Student: The target is the transcription regulator TrmB N-terminal domain-containing protein from a Thermoprotei archaeon.

Target sequence: MMSNQATEHKYINRWLKKREFLSYYLIYKVYGSRNFNIGEASDLLIQKFCCSRKVAYNIIKRLYKTGLLIKVDKAIYKCRDLHDALDSYLSTYILKRCRQRERESA

Starting minibinder: DEEDIEELKEAAEEAMRQIMRELEEFIEEMRRAMERGEGSEAFEAFDEDFMRSMREHLREFLRRYLRRLDELERRRRRRRGQ

Folding the sequences together gives this model.
């Protein structure tokens, strides 16, 4: 899964990760820890983002692929715990910061 | 080890501030794009209540994270104090 699209993936991933987290948080605000079906979440994204159903569906699939949504049953999801999701994002930033400090100390 | 925990606390504080800054900058960029009429749909979702709630959740998360590190530091001191 570590892709060979490193350069282009880096720029796209940066914007997608922020959009993904904001989309996740929007869904989290509405559903919290409750289960929801993919249709409900798609409708929410269409309403709030004014996007097509295809785009909303792709956002949801990406959130599941990245672990921000957990599949509970066929077409039924729930949000990953907010603090667990934030812990993952914080860990990523801490790793980047440590690597940058090592370069700057050289 | 106590020096490592203190460095981790500092890194977590800086990382969370950076994360909050980047999210706010991204939303501001989307707001400017909407004002230019570029048809960005997502901005209506990120009103002031959304932003306030997100900042509060991020700050609460950082507070709990630092508290966990403080607890870890206290446990390590007790073990060495034996």
């Amino acid at each position: 899964m570590m892709s060979n699209q490193a350069t282009e993936h880096k720029y796209i991933n940066r914007w997608l990760k922020k959009r993904e987290f904001l989309s996740y948080y929007l869904i989290y605000k509405v559903y919290g820890s409750r289960n929801f079906n993919i249709g409900e979440a798609s409708d929410l994204l269409i309403q709030k983002f004014c996007c097509s159903r295809k785009v909303a569906y792709n956002i949801i699939k990406r959130l599941y692929k990245t672990g921000l949504l957990i599949k509970v049953d066929k077409a039924i999801y729930k949000c990953r715990d907010l603090h667990d999701a934030l812990d993952s994002y914080l860990s990523t930033y801490i790793l980047k910061r440590c690597r940058q400090r090592e370069r700057e100390s050289a | 080890d106590e020096e490592d925990i203190e460095e981790l606390k500092e890194a977590a504080e800086e990382a969370m501030r950076q994360i909050m800054r980047e999210l706010e900058e991204f939303i501001e960029e989307m707001r400017r794009a909407m004002e230019r009429g570029e048809g960005s749909e997502a901005f209506e979702a990120f009103d002031e209540d959304f932003m306030r709630s997100m900042r509060e959740h991020l700050r609460e998360f950082l507070r709990r994270y630092l508290r966990r590190l403080d607890e870890l530091e206290r446990r390590r001191r007790r073990r060495r104090g034996q």

Tutor: All structures and binding changes here are computational predictions, not measurements.

Student: What do A15R and S53D do to the binder?

Tutor: Predicted affinity is about the same, so the starting design remains the template. A15 touches target Y93, while the longer R15 also reaches L90 and hydrogen-bonds to Y89. D53 forms a salt bridge with target K29 but loses a hydrogen bond to Y25, so gains and losses may cancel.

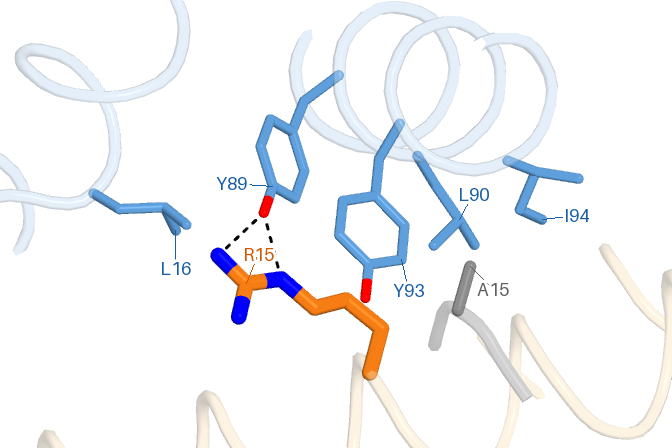
A15R near target Y89, L90 and Y93, with the old side chain gray, the new one orange and the target blue. Each close-up shows one of several predicted models, with close polar atoms joined by dashes; some don't hold up in repeat predictions, and the text doesn't count them.

Student: What about A45G, F50L and R68H?

Tutor: They come out behind in the prediction. G45 trades packing against target L26, K48 and F49 for a backbone hydrogen bond to K48. L50 loses the ring's contacts with target L22 and Y25, and H68 gives up the salt bridge to D87. Any of these could contribute.

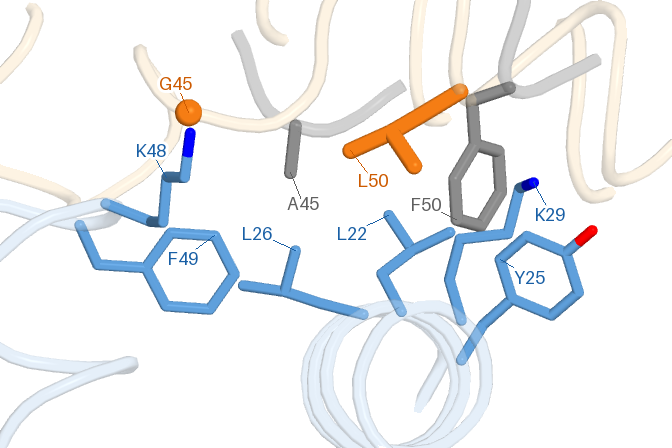
F50L and A45G near target L22, Y25, L26, K48 and F49.

Student: And E41L, A45M and M54F?

Tutor: This design is expected to reduce affinity. L41 leaves target C50, M45 keeps alanine's partners, and F54 shifts from target L22 to F21 while losing a backbone hydrogen bond to Y25. The larger side chains may fit less comfortably.

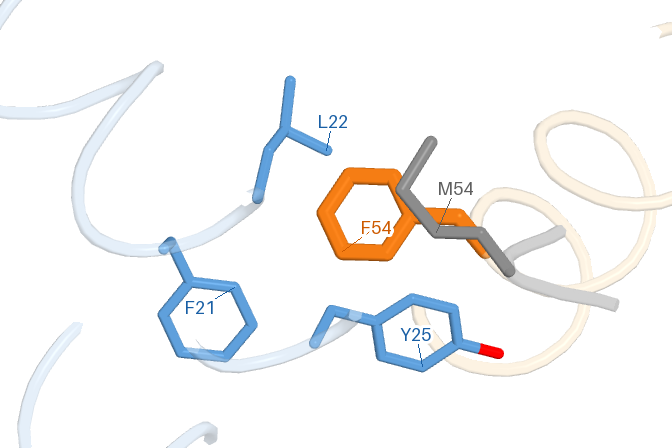
M54F beside target F21, L22 and Y25.

Student: How do E14N and F46S fare?

Tutor: They are computed to be unfavorable. Neutral N14 cannot keep the salt bridge to target R97, and small, polar S46 no longer covers the hydrophobic L22 and F49 of the target.

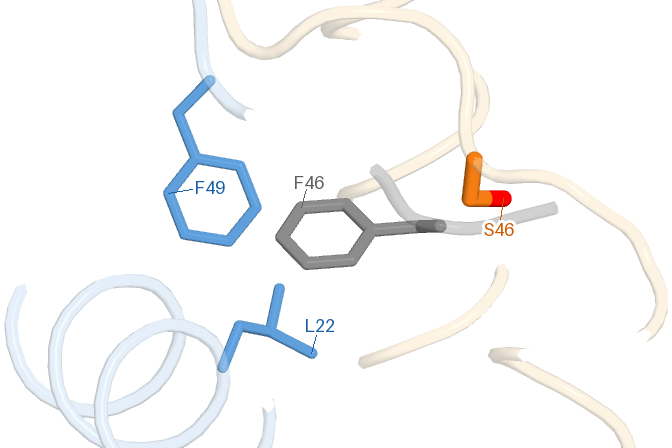
F46S beside target L22 and F49.

Student: Suppose we combine L8T, F46L and Y65R?

Tutor: The design falls far behind in the prediction, and no reliable bound arrangement emerges. In the template, L8 rests on target I94, F46 on L22 and F49, and Y65 on L90. Shrinking or polarizing several hydrophobic contacts at once may be too much.

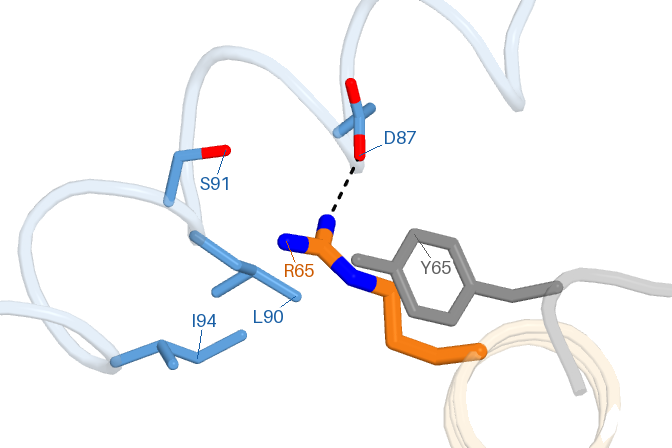
Y65R near target D87, L90, S91 and I94.

Student: What does M54L do alone?

Tutor: Computed affinity hardly moves, and the template stands. Leucine exchanges target L22 for F21 but keeps both the packing and the backbone hydrogen bond with Y25, apparently an even trade.

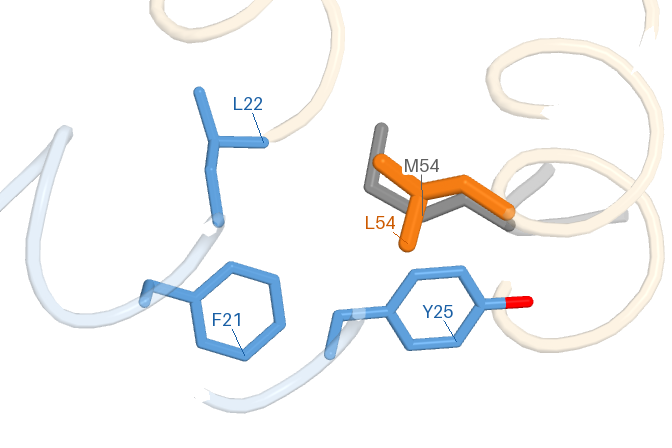
M54L beside target F21, L22 and Y25.

Student: And A11L?

Tutor: It is expected to enhance affinity, and this design becomes the template. Both residues contact target I94 and R97, but leucine probably fills more of the space against I94 and the nonpolar stem of R97.

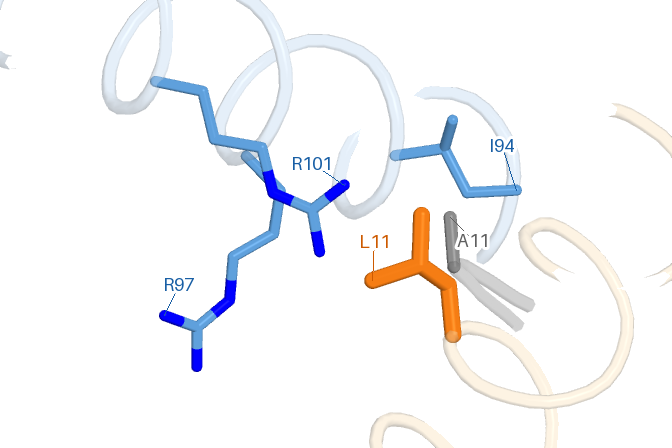
A11L near target I94, R97 and R101.

Student: What happens with E22I?

Tutor: It is computed to be strongly unfavorable, leaving the binder's placement uncertain. E22 lies against target K18, so isoleucine may remove a useful charge attraction, and its branched shape suits a helix less well. That modest contact does not fully explain so large a drop.

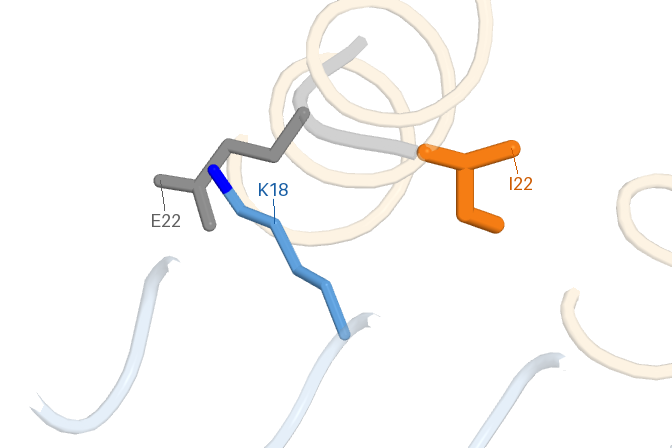
E22I beside target K18, with the variant overlaid on the template's pose.

Student: How about I19V, L23M and L58W?

Tutor: The prediction puts them behind the template. The shorter V19 no longer reaches target Y89, and M23 keeps F21 and L22 but loses K18. W58 adds target F21 to its L86 contact, which seemingly does not compensate.

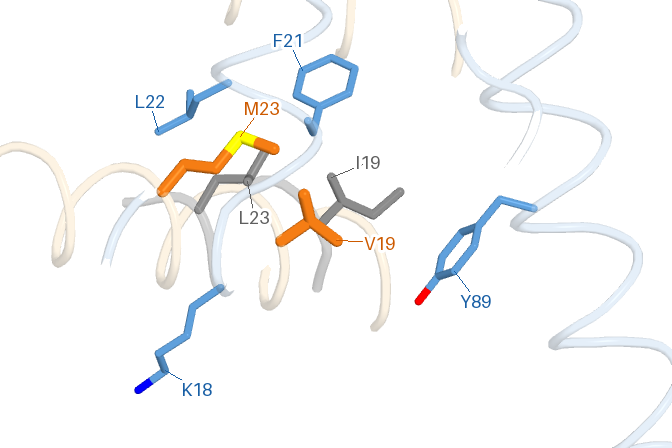
L23M and I19V near target K18, F21, L22 and Y89.

Student: What does E25W do?

Tutor: It leaves predicted affinity essentially unchanged and is not kept. Neither side chain makes lasting contact with the target, so the large ring seems to have nothing to bury itself against.

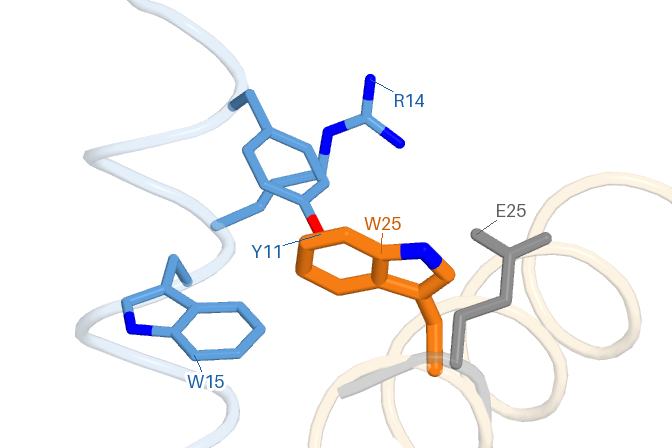
E25W near target Y11, R14 and W15.

Student: What about A15R with G39R and H57D?

Tutor: This design comes out ahead in the prediction and is the new template. R15 again extends along target Y89, L90 and Y93, and binder Y65 gains a hydrogen bond to target S91. D57 keeps histidine's contacts with target Y25 and L82, while R39 has no steady partner. Since A15R with S53D is neutral, arginine cannot simply take the credit.

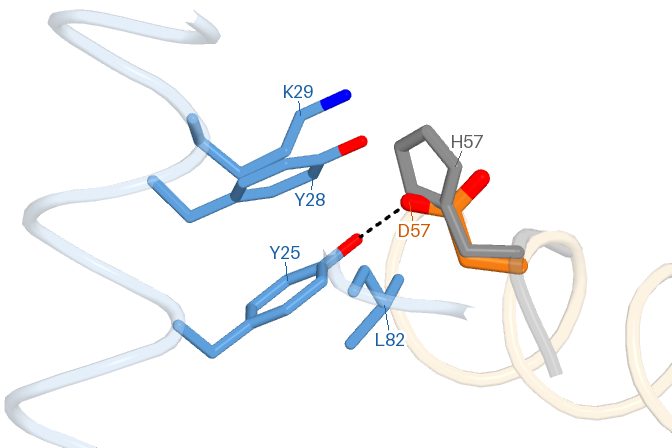
H57D near target Y25, Y28, K29 and L82.

Student: Does M54L behave differently on this template?

Tutor: No, it is again neutral in the prediction, and methionine stays. Leucine makes the same switch from target L22 to F21 while holding on to Y25.

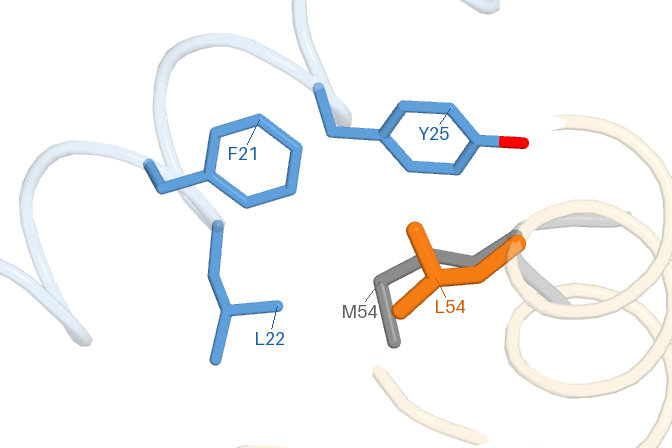
M54L among target F21, L22 and Y25.

Student: And E41V with Y65A?

Tutor: They are expected to reduce affinity sharply. Position 41 only grazes the target either way. Y65, however, lies across target D87, L90 and I94 and bonds to S91, whereas alanine just brushes L90. Losing the ring is the likelier cause.

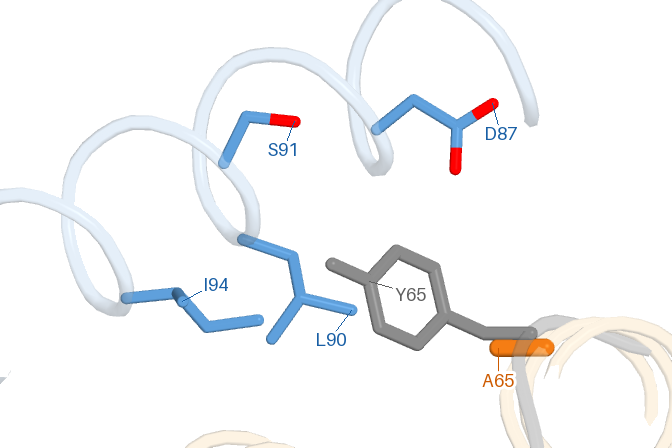
Y65A near target D87, L90, S91 and I94.

Student: What about I19V with Y65I?

Tutor: That pair is also computed to be highly unfavorable. V19 loses target Y89, and I65 retains only L90. Hydrophobicity alone may not replace a broad ring, though the valine could share the blame.

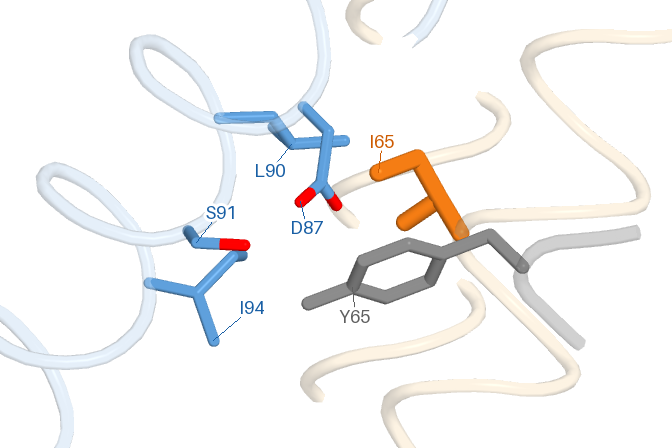
Y65I near target D87, L90, S91 and I94.

Student: How do F26L, E41A and F61A fare?

Tutor: They come out level in the prediction, so the template is unchanged. L26 of the binder keeps target W15, K18 and L22 and adds R19, while A41 gives up only a marginal contact. A61 retains target L86 but loses H83, D87 and L90. New contacts elsewhere, including a salt bridge from binder E22 to target K18, may offset that.

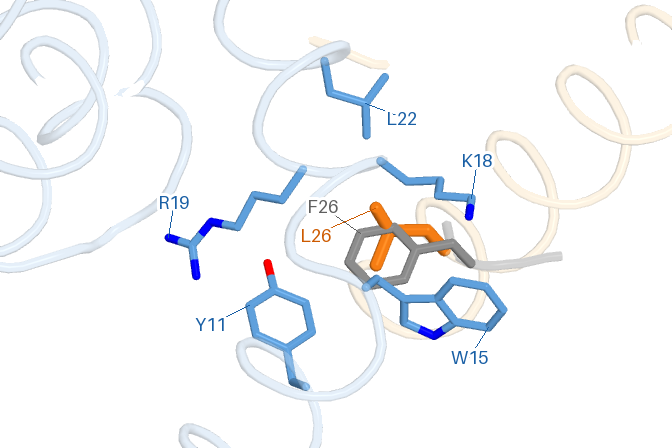
F26L near target W15, K18, R19 and L22.

Student: And F46L with S53G?

Tutor: Expected affinity holds steady, and neither is carried forward. L46 loses target L22 but still covers F49. Position 53 bonds to target Y25 through its backbone, which glycine can do too.

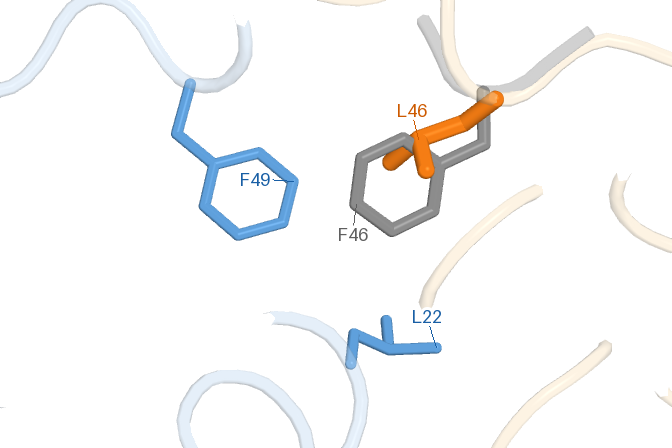
F46L beside target L22 and F49.

Student: What do I19F and Y65F do?

Tutor: Together they are computed to be favorable, giving a new template. F19 leaves target Y89 for W15, L16 and F21, a hydrophobic cluster well suited to a ring. F65 keeps target D87, L90 and I94 without the hydrogen bond to S91, suggesting that the ring matters more than the hydroxyl. Their separate contributions are unknown.

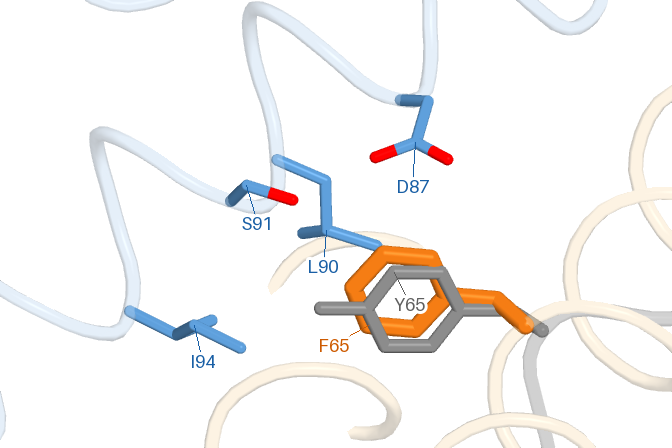
Y65F near target D87, L90, S91 and I94.

Student: Which design is best overall?

Tutor: That one, carrying A11L, A15R, I19F, G39R, H57D and Y65F. It comes out far ahead of the start in the prediction, with a confidently modelled interface.

Its sequence: DEEDIEELKELAEERMRQFMRELEEFIEEMRRAMERGERSEAFEAFDEDFMRSMREDLREFLRRFLRRLDELERRRRRRRGQ

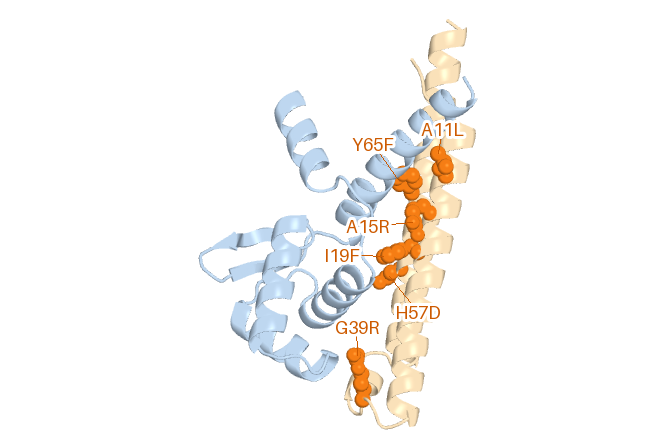
The final complex, with the target pale blue, the binder pale orange and the substituted side chains as orange spheres.

Student: So what does this target want from a binder?

Tutor: The predictions favor hydrophobic coverage of two helical surfaces. Along target L90, I94 and R97, they favor leucine at binder position 11 and an aromatic ring at 65, with L8 alongside. Around target W15, F21, L22 and Y25, the best design uses F19, L23, F26, F50 and M54, with F46 on nearby F49. Leucine appears acceptable at 26, 46 and 54, and even alanine at 61 passes in one combination.

At the edges, the predictions support keeping binder E22 beside target K18, and probably R68 against D87. R15 and D57 belong to a favorable set but are untested alone. The clearest thing to avoid is isoleucine at 22. Valine at 19, serine at 46 and nonaromatic residues at 65 are also suspect, although each appears only alongside other substitutions.